Biochemist: A tryptophan stands out among the strands of our target, a copper amine oxidase-like N-terminal domain-containing protein from Paenibacillus.

The target sequence is: MNDKIKGLILGLSIGSLLTGATAFAATGVNINVVTKKLSIYLDGSKKTSATGFIYKGTTYIPVKSAGTAIGKQVGLYGDSLYIGKQPTVKVSASQAVELVQKKYGPFSSGYIVEVDSESSTIYTVHVYEVVIDDQSTGVGHTATFNWYDVDKYTGAITPMFDF

The starting minibinder, 89 residues long, is: MFEIVEEVKVKAKNKKVLKEAIKLAERKLKELRKRMKKGKFWRIGVKKEDDGYELSLTIYYNKEDEEIVKEGMKDIKEALEELIKEEEQ

This is the structural model for those sequences.
């Protein structure tokens, strides 16, 4: 039961930005809307136009257009929407490695633990070793133990593979 | 002789599909390396994206293996894309 529900929730998540109560929904659903061009006024002065829609009596516009109209920056970081002051990254790449080693280590001495890629919100920490298949030629490959996603803002760790 | 790099990338929407793609990629890269006259190093990387994962496959080769590597990596990319398409339907 819970695994099927979790799978449905994860599979239905929608990352679009909405104004109103549905902007904080834990699950995603498809809705059908008719878009319209809206003029946006701040204190009586037209600031911009945006494509929006009306759904169940609520007017929705791109939050970036609303932010532009009031002179505020807008950013979406995972499921958190920021208007105005943007969040600061709290975890460095070296701290991400340290967190993975602390929670899932120690790893065998031959393992390399490093951030080898990242997105706007995540460091991907790669735990692997270099396997030399033929010492005379240097033929080899990387043998991965795991990848760990470390949230740049919270330090939360999600492993790629559960062991 | 200089080592040359060939890289292919594919995208997967979720971890389940990514895991299967990695297993296939490792098997295919091992097979391709065995066909090369001067087998070299290969590497698999993963990058988390906002809406999924990017899997990258890298193989180093000398020019004498260029045809085998370019055709082999193309075939591997196509096999991975087929697997991902089937698993994500």
């Amino acid at each position: 039961m819970n695994d099927k529900i979790k799978g449905l929730i994860l599979g239905l998540s929608i990352g679009s930005l909405l104004t109103g109560a549905t902007a904080f929904a834990a699950t995603g659903v498809n809705i059908n809307v008719v878009t319209k061009k809206l003029s946006i006024y701040l204190d009586g002065s037209k600031k911009t136009s945006a494509t929006g829609f009306i759904y169940k009596g609520t007017t929705y516009i791109p939050v970036k257009s609303a932010g532009t109209a009031i002179g505020k920056q807008v950013g979406l970081y995972g499921d958190s929407l920021y208007i105005g002051k943007q969040p600061t990254v709290k975890v460095s790449a070296s701290q991400a490695v340290e967190l993975v080693q602390k929670k899932y280590g120690p790893f065998s001495s031959g393992y390399i633990v490093e951030v080898d890629s990242e997105s706007s919100t995540i460091y991907t920490v790669h735990v692997y070793e270099v396997v030399i298949d033929d010492q005379s030629t240097g033929v080899g490959h990387t043998a991965t133990f795991n990848w760990y996603d470390v949230d740049k803002y919270t330090g939360a760790i999600t492993p790629m593979f559960d062991f | 002789m200089f080592e040359i790099v060939e890289e292919v990338k594919v995208k997967a929407k979720n971890k389940k599909v990514l895991k299967e793609a990695i297993k296939l990629a490792e098997r295919k890269l091992k097979e391709l390396r065995k066909r090369m006259k001067k087998g070299k190093f290969w590497r698999i990387g993963v990058k988390k994206e906002d809406d999924g994962y990017e899997l990258s496959l890298t193989i180093y080769y000398n020019k004498e293996d260029e045809e085998i590597v370019k055709e082999g990596m193309k075939d591997i990319k196509e096999a991975l894309e087929e697997l991902i398409k089937e698993e994500e339907q």

How is each swap judged?

Structural biologist: The structures and the changes in binding are all computed predictions, with nothing measured at the bench. Each variant is compared with the working design, the best one so far.

Biochemist: Does K47Y strengthen binding to the target?

Structural biologist: No, predicted binding gets weaker. An aromatic ring replaces a positive charge in the binder's second strand. Neither version docks convincingly, so contacts can't explain the loss.

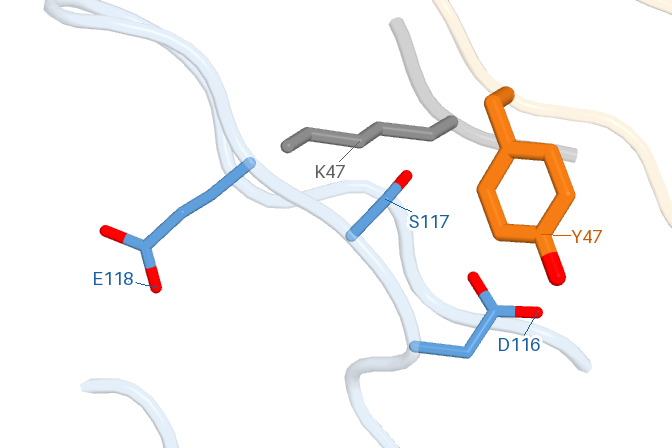
K47Y with target Asp116, Ser117 and Glu118, showing the old side chain in gray, the new one in orange and target residues in blue. Dashes in these pictures mark polar contacts in a single prediction; the discussion ignores those that don't recur across predictions.

Biochemist: Would the binder bind better or worse after K15Y?

Structural biologist: Worse, by the prediction. This lysine is in the binder's first helix. The binder's placement is uncertain with either residue, and Lys15 stays.

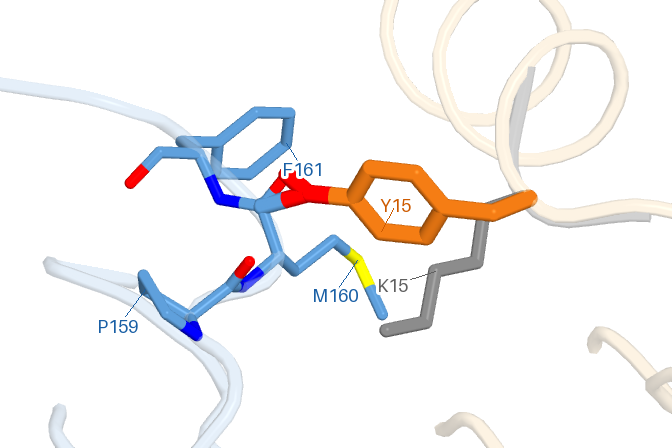
K15Y with target Pro159, Met160 and Phe161, the old binder overlaid on the new pose.

Biochemist: Pick the word for the K15A variant's binding: stronger or weaker?

Structural biologist: Weaker, as modelled. A large ring and a small methyl group both do worse than lysine, which hints that its charge or flexible reach is useful. There is still no dependable docking to check that against.

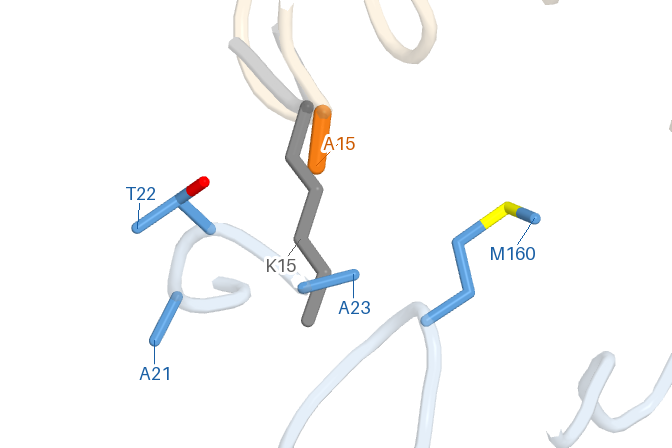
K15A with target Ala21, Thr22, Ala23 and Met160, the old binder overlaid on the new pose.

Biochemist: Judge the I44L variant: does binding drop?

Structural biologist: No, it is predicted to hold steady. The swap moves a branch point in a hydrophobic side chain of the second strand. The binder now has a defined placement, with Leu44 against the target's tryptophan, Trp147. Without a gain, though, the starting sequence remains the working design.

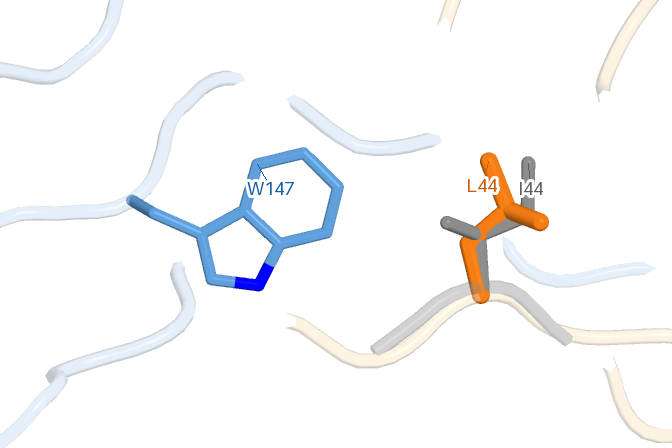
I44L with target Trp147, the old binder overlaid on the new pose.

Biochemist: If the binder carried K48I and D50E, would binding get stronger?

Structural biologist: No, it is expected to weaken instead. The second strand loses a positive charge, and an acidic loop residue grows by one carbon. There are no trustworthy contacts to interpret, and the two effects can't be separated. Neither swap is kept.

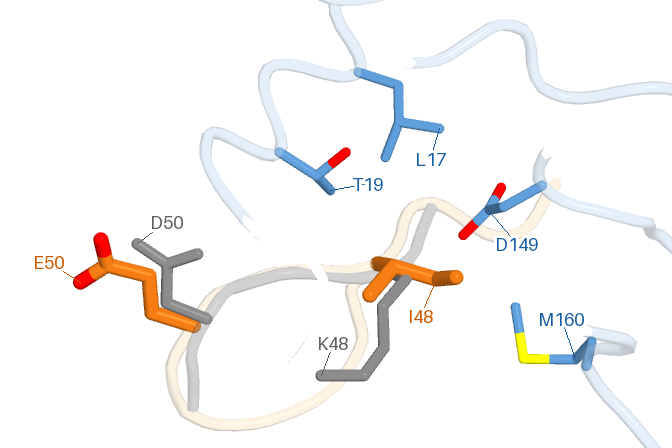
K48I and D50E with target Leu17, Thr19, Asp149 and Met160, the old binder overlaid on the new pose.

Biochemist: Does K19Q strengthen binding?

Structural biologist: Yes, it strengthens predicted binding. With lysine at this spot in the first helix, the binder has no settled position. With glutamine it docks, and Gln19 hydrogen-bonds to the backbone of target Met160 while resting against Phe161. A neutral amide plausibly suits these hydrophobic neighbors better than a charge does. K19Q enters the working design.

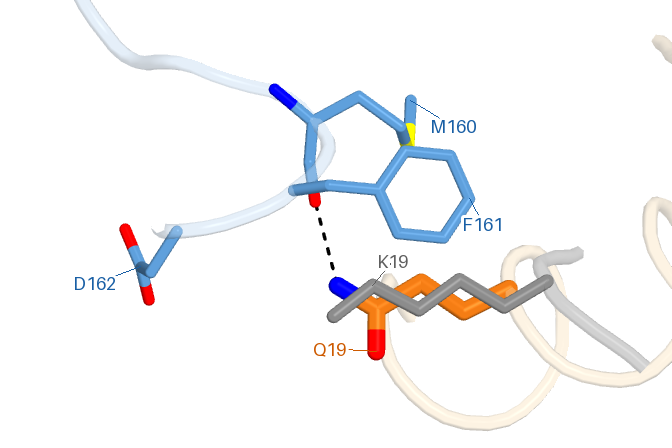
K19Q with target Met160, Phe161 and Asp162.

Biochemist: Would it bind better or worse after I22R?

Structural biologist: Worse, the prediction says. Binder Ile22, one helical turn beyond Gln19, nestles against target Trp147, Met160 and Phe161. With arginine the docking becomes uncertain, probably because burying a long, charged side chain in that nonpolar patch is costly. Ile22 stays.

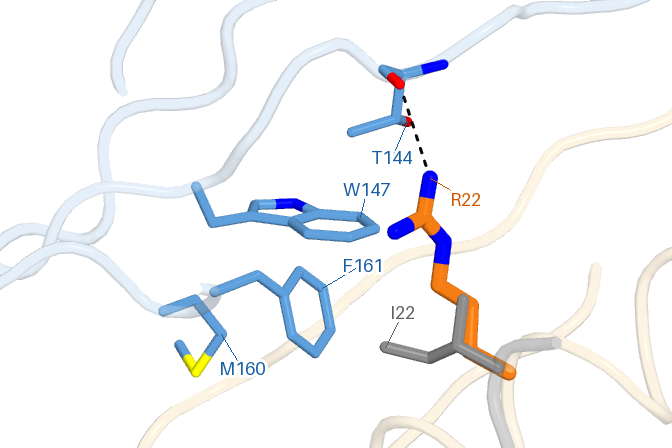
I22R with target Thr144, Trp147, Met160 and Phe161.

Biochemist: Stronger or weaker for K15R?

Structural biologist: Stronger, as computed. Like the lysine before it, binder Arg15 hydrogen-bonds to the backbone of target Pro159 and lies against Met160, so those contacts don't explain the gain, although the binder does shift. Arginine keeps the charge that tyrosine and alanine remove, and its broader tip may fit better. The working design now carries K15R and K19Q.

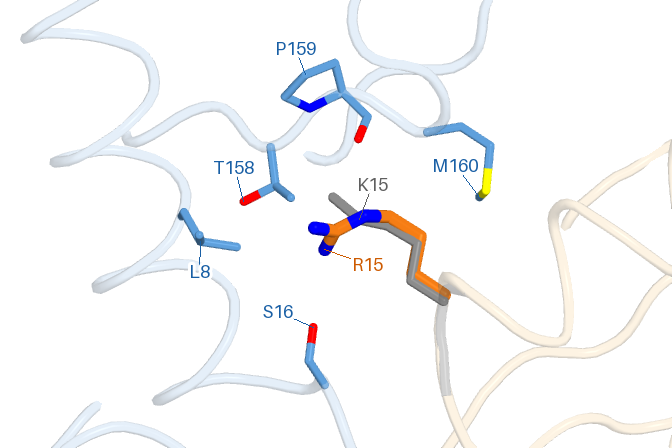
K15R with target Thr158, Pro159 and Met160, the old binder overlaid on the new pose.

Biochemist: Judge W42Y: does binding drop?

Structural biologist: No, modelled binding holds steady, despite some repositioning. Either residue in the binder's second strand makes backbone-to-backbone hydrogen bonds with target Gly140 and Thr142 and leans on His141. Such strand pairing uses the main chain, which may be why a smaller aromatic ring is tolerated. The working design keeps Trp42.

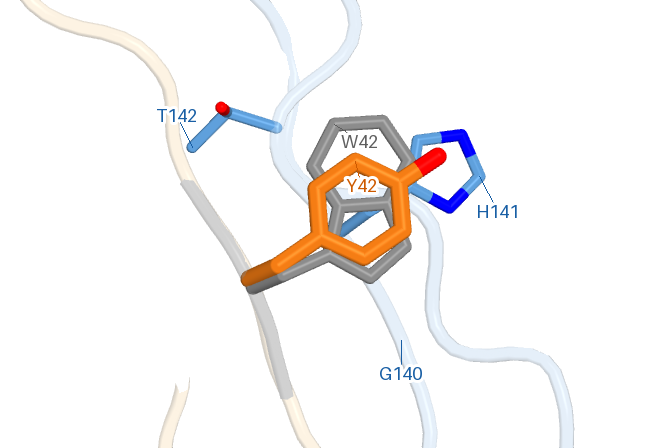
W42Y with target Gly140, His141 and Thr142.

Biochemist: If the binder carried K48E, would binding get stronger?

Structural biologist: No, it is predicted to weaken sharply. Binder Lys48 lies against target Ile122, whereas the glutamate variant finds no reliable placement. Target Asp149 is nearby, so repulsion between acids is a reasonable guess. The earlier loss with K48I also fits a preference for positive charge, though D50E accompanies that swap. Lys48 stays.

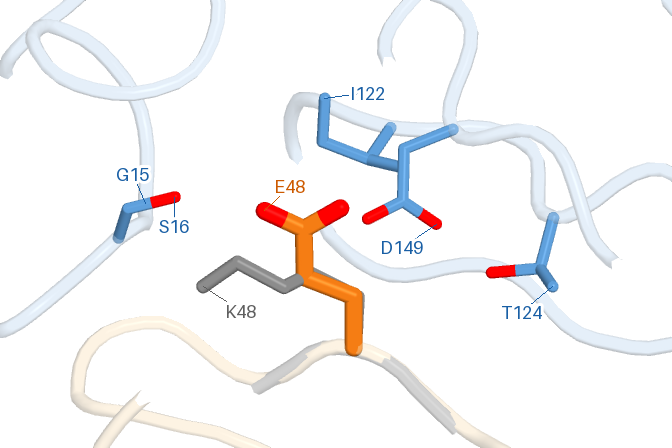
K48E with target Ile122, Thr124 and Asp149, the variant overlaid on the earlier design's pose.

Biochemist: Does Y53I strengthen binding?

Structural biologist: No, computed binding gets far weaker. Tyr53, in the binder's third strand, hydrogen-bonds to target Asp149 and presses against Met160. Isoleucine has neither the hydroxyl nor the ring, and the docking loses definition. Either feature could matter, and the tyrosine is retained.

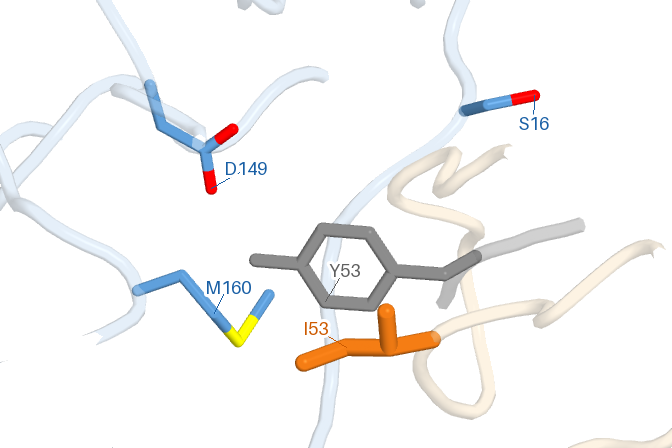
Y53I with target Ser16, Asp149 and Met160.

Biochemist: Better or worse after L18P together with Q89M?

Structural biologist: Worse, as predicted. Binder Leu18 sits against target Met160, while Pro18 only grazes Phe161. Position 89, at the binder's tail, makes no lasting contact either way.

The binder also moves. Its Val17 and Val46 reach target Met160, and its Lys48 forms a salt bridge with Asp149. However, its Arg15 lets go of Pro159 and Met160, and its Gln19 loses the hydrogen bond to Met160. Proline may distort the first helix, but this pair can't establish that. Both swaps are left behind.

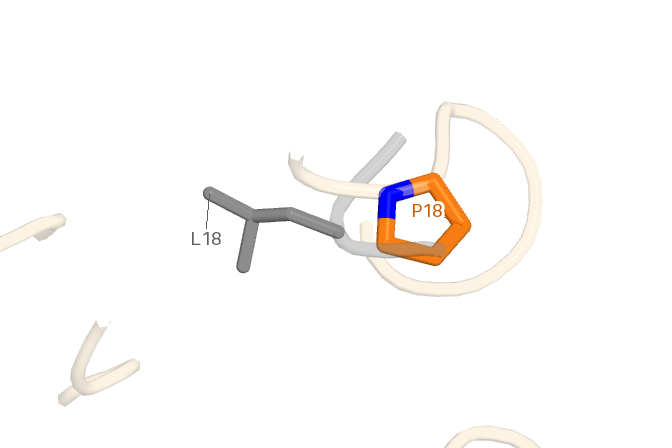
L18P with the old binder overlaid on the new pose and no target residue close enough to draw.

Biochemist: Stronger or weaker for R15E with G39W?

Structural biologist: Much weaker, in the prediction. In the working design, Arg15 engages target Pro159 and Met160, and the loop residue Gly39 just brushes target Val139. The variant can't be placed with any certainty. Harm from charge reversal would fit the other swaps at position 15, but a bulky tryptophan could also strain the loop. Neither is carried forward.

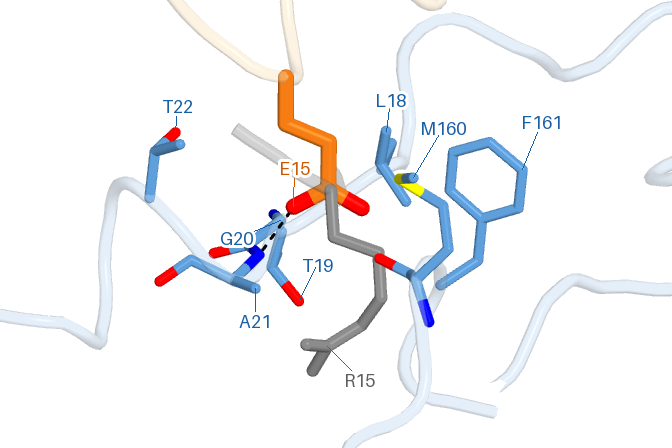
R15E with target Leu18 through Thr22, Met160 and Phe161.

Biochemist: Judge K40M with I44L: does binding drop?

Structural biologist: No, predicted binding climbs a long way. In the binder's loop, Met40 keeps the main-chain hydrogen bond with target Gly140 but gives up lysine's bond to the Thr137 backbone. Binder Leu44 meets target Trp147, as isoleucine does. The new contacts arise elsewhere, with binder Phe2 on target Val139 and binder Phe41 on target Ile132, suggesting a snugger hydrophobic fit.

I44L alone makes little difference, but that comparison uses the starting sequence, so K40M can't take sole credit. Both join the working design.

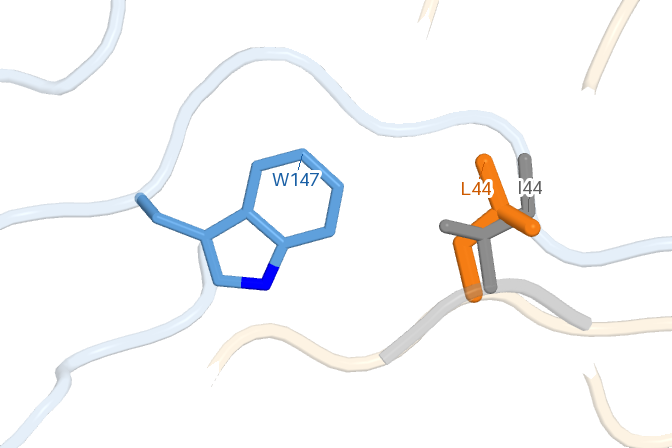
I44L with target Trp147.

Biochemist: If the binder carried M1K and F41V, would binding get stronger?

Structural biologist: No, it is expected to weaken greatly. Phe41, in the binder's second strand, spreads across target Val130, Ile132, Gly140, His141 and Thr142, whereas valine reaches only Gly140. Binder Arg33 also loses touch with target Val139. At the binder's tip, Met1 merely skims target Thr137, and lysine makes no persistent contact. Losing the ring is the likelier cause, though it isn't tested alone. Neither swap is kept.

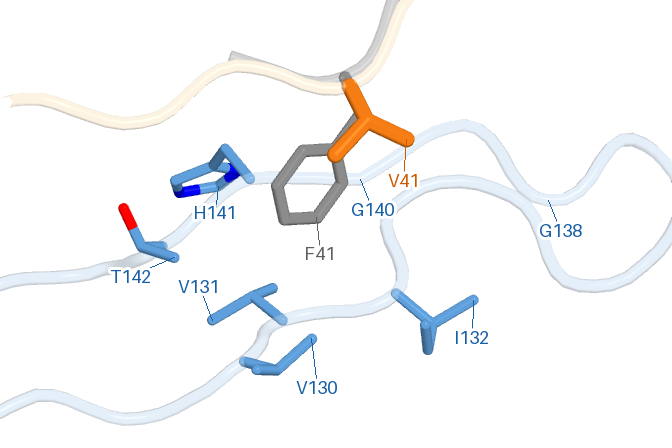
F41V with target Val130, Ile132, Gly140, His141 and Thr142.

Biochemist: Which design comes out best overall?

Structural biologist: The one carrying K15R, K19Q, K40M and I44L. It is predicted to bind far better than the start, and its interface is modelled with confidence.

Its sequence is: MFEIVEEVKVKAKNRKVLQEAIKLAERKLKELRKRMKKGMFWRLGVKKEDDGYELSLTIYYNKEDEEIVKEGMKDIKEALEELIKEEEQ

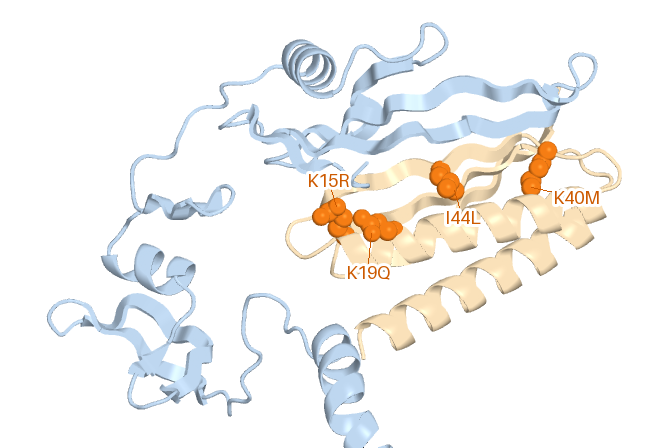
The whole final complex, with the target pale blue, the binder pale orange and side chains that differ from the start as orange spheres.

Biochemist: So what does this target want from a binder?

Structural biologist: The predictions favor strand pairing supported by hydrophobic packing. Binder positions 40 and 42 pair with the target backbone around Gly140 and Thr142, and either tryptophan or tyrosine serves at 42. A large ring at 41 covers target Val130 and Ile132, and methionine at 40 is favored together with leucine at 44. Binder Leu18, Ile22, Leu44, Val46 and Tyr53 cover the target patch formed by Trp147, Met160 and Phe161.

Around that patch, they favor a neutral amide at binder position 19 and arginine at 15. Both bond to the target backbone, and in the best design Arg15 also forms a salt bridge with target Asp162. Lysine is preferred at 48, near target Asp149.

They argue against putting a charge at 22, an acid at 48 or isoleucine at 53, and against removing the positive charge at 15. Proline at 18 and a small side chain at 41 also look unfavorable, though that evidence comes only from paired swaps.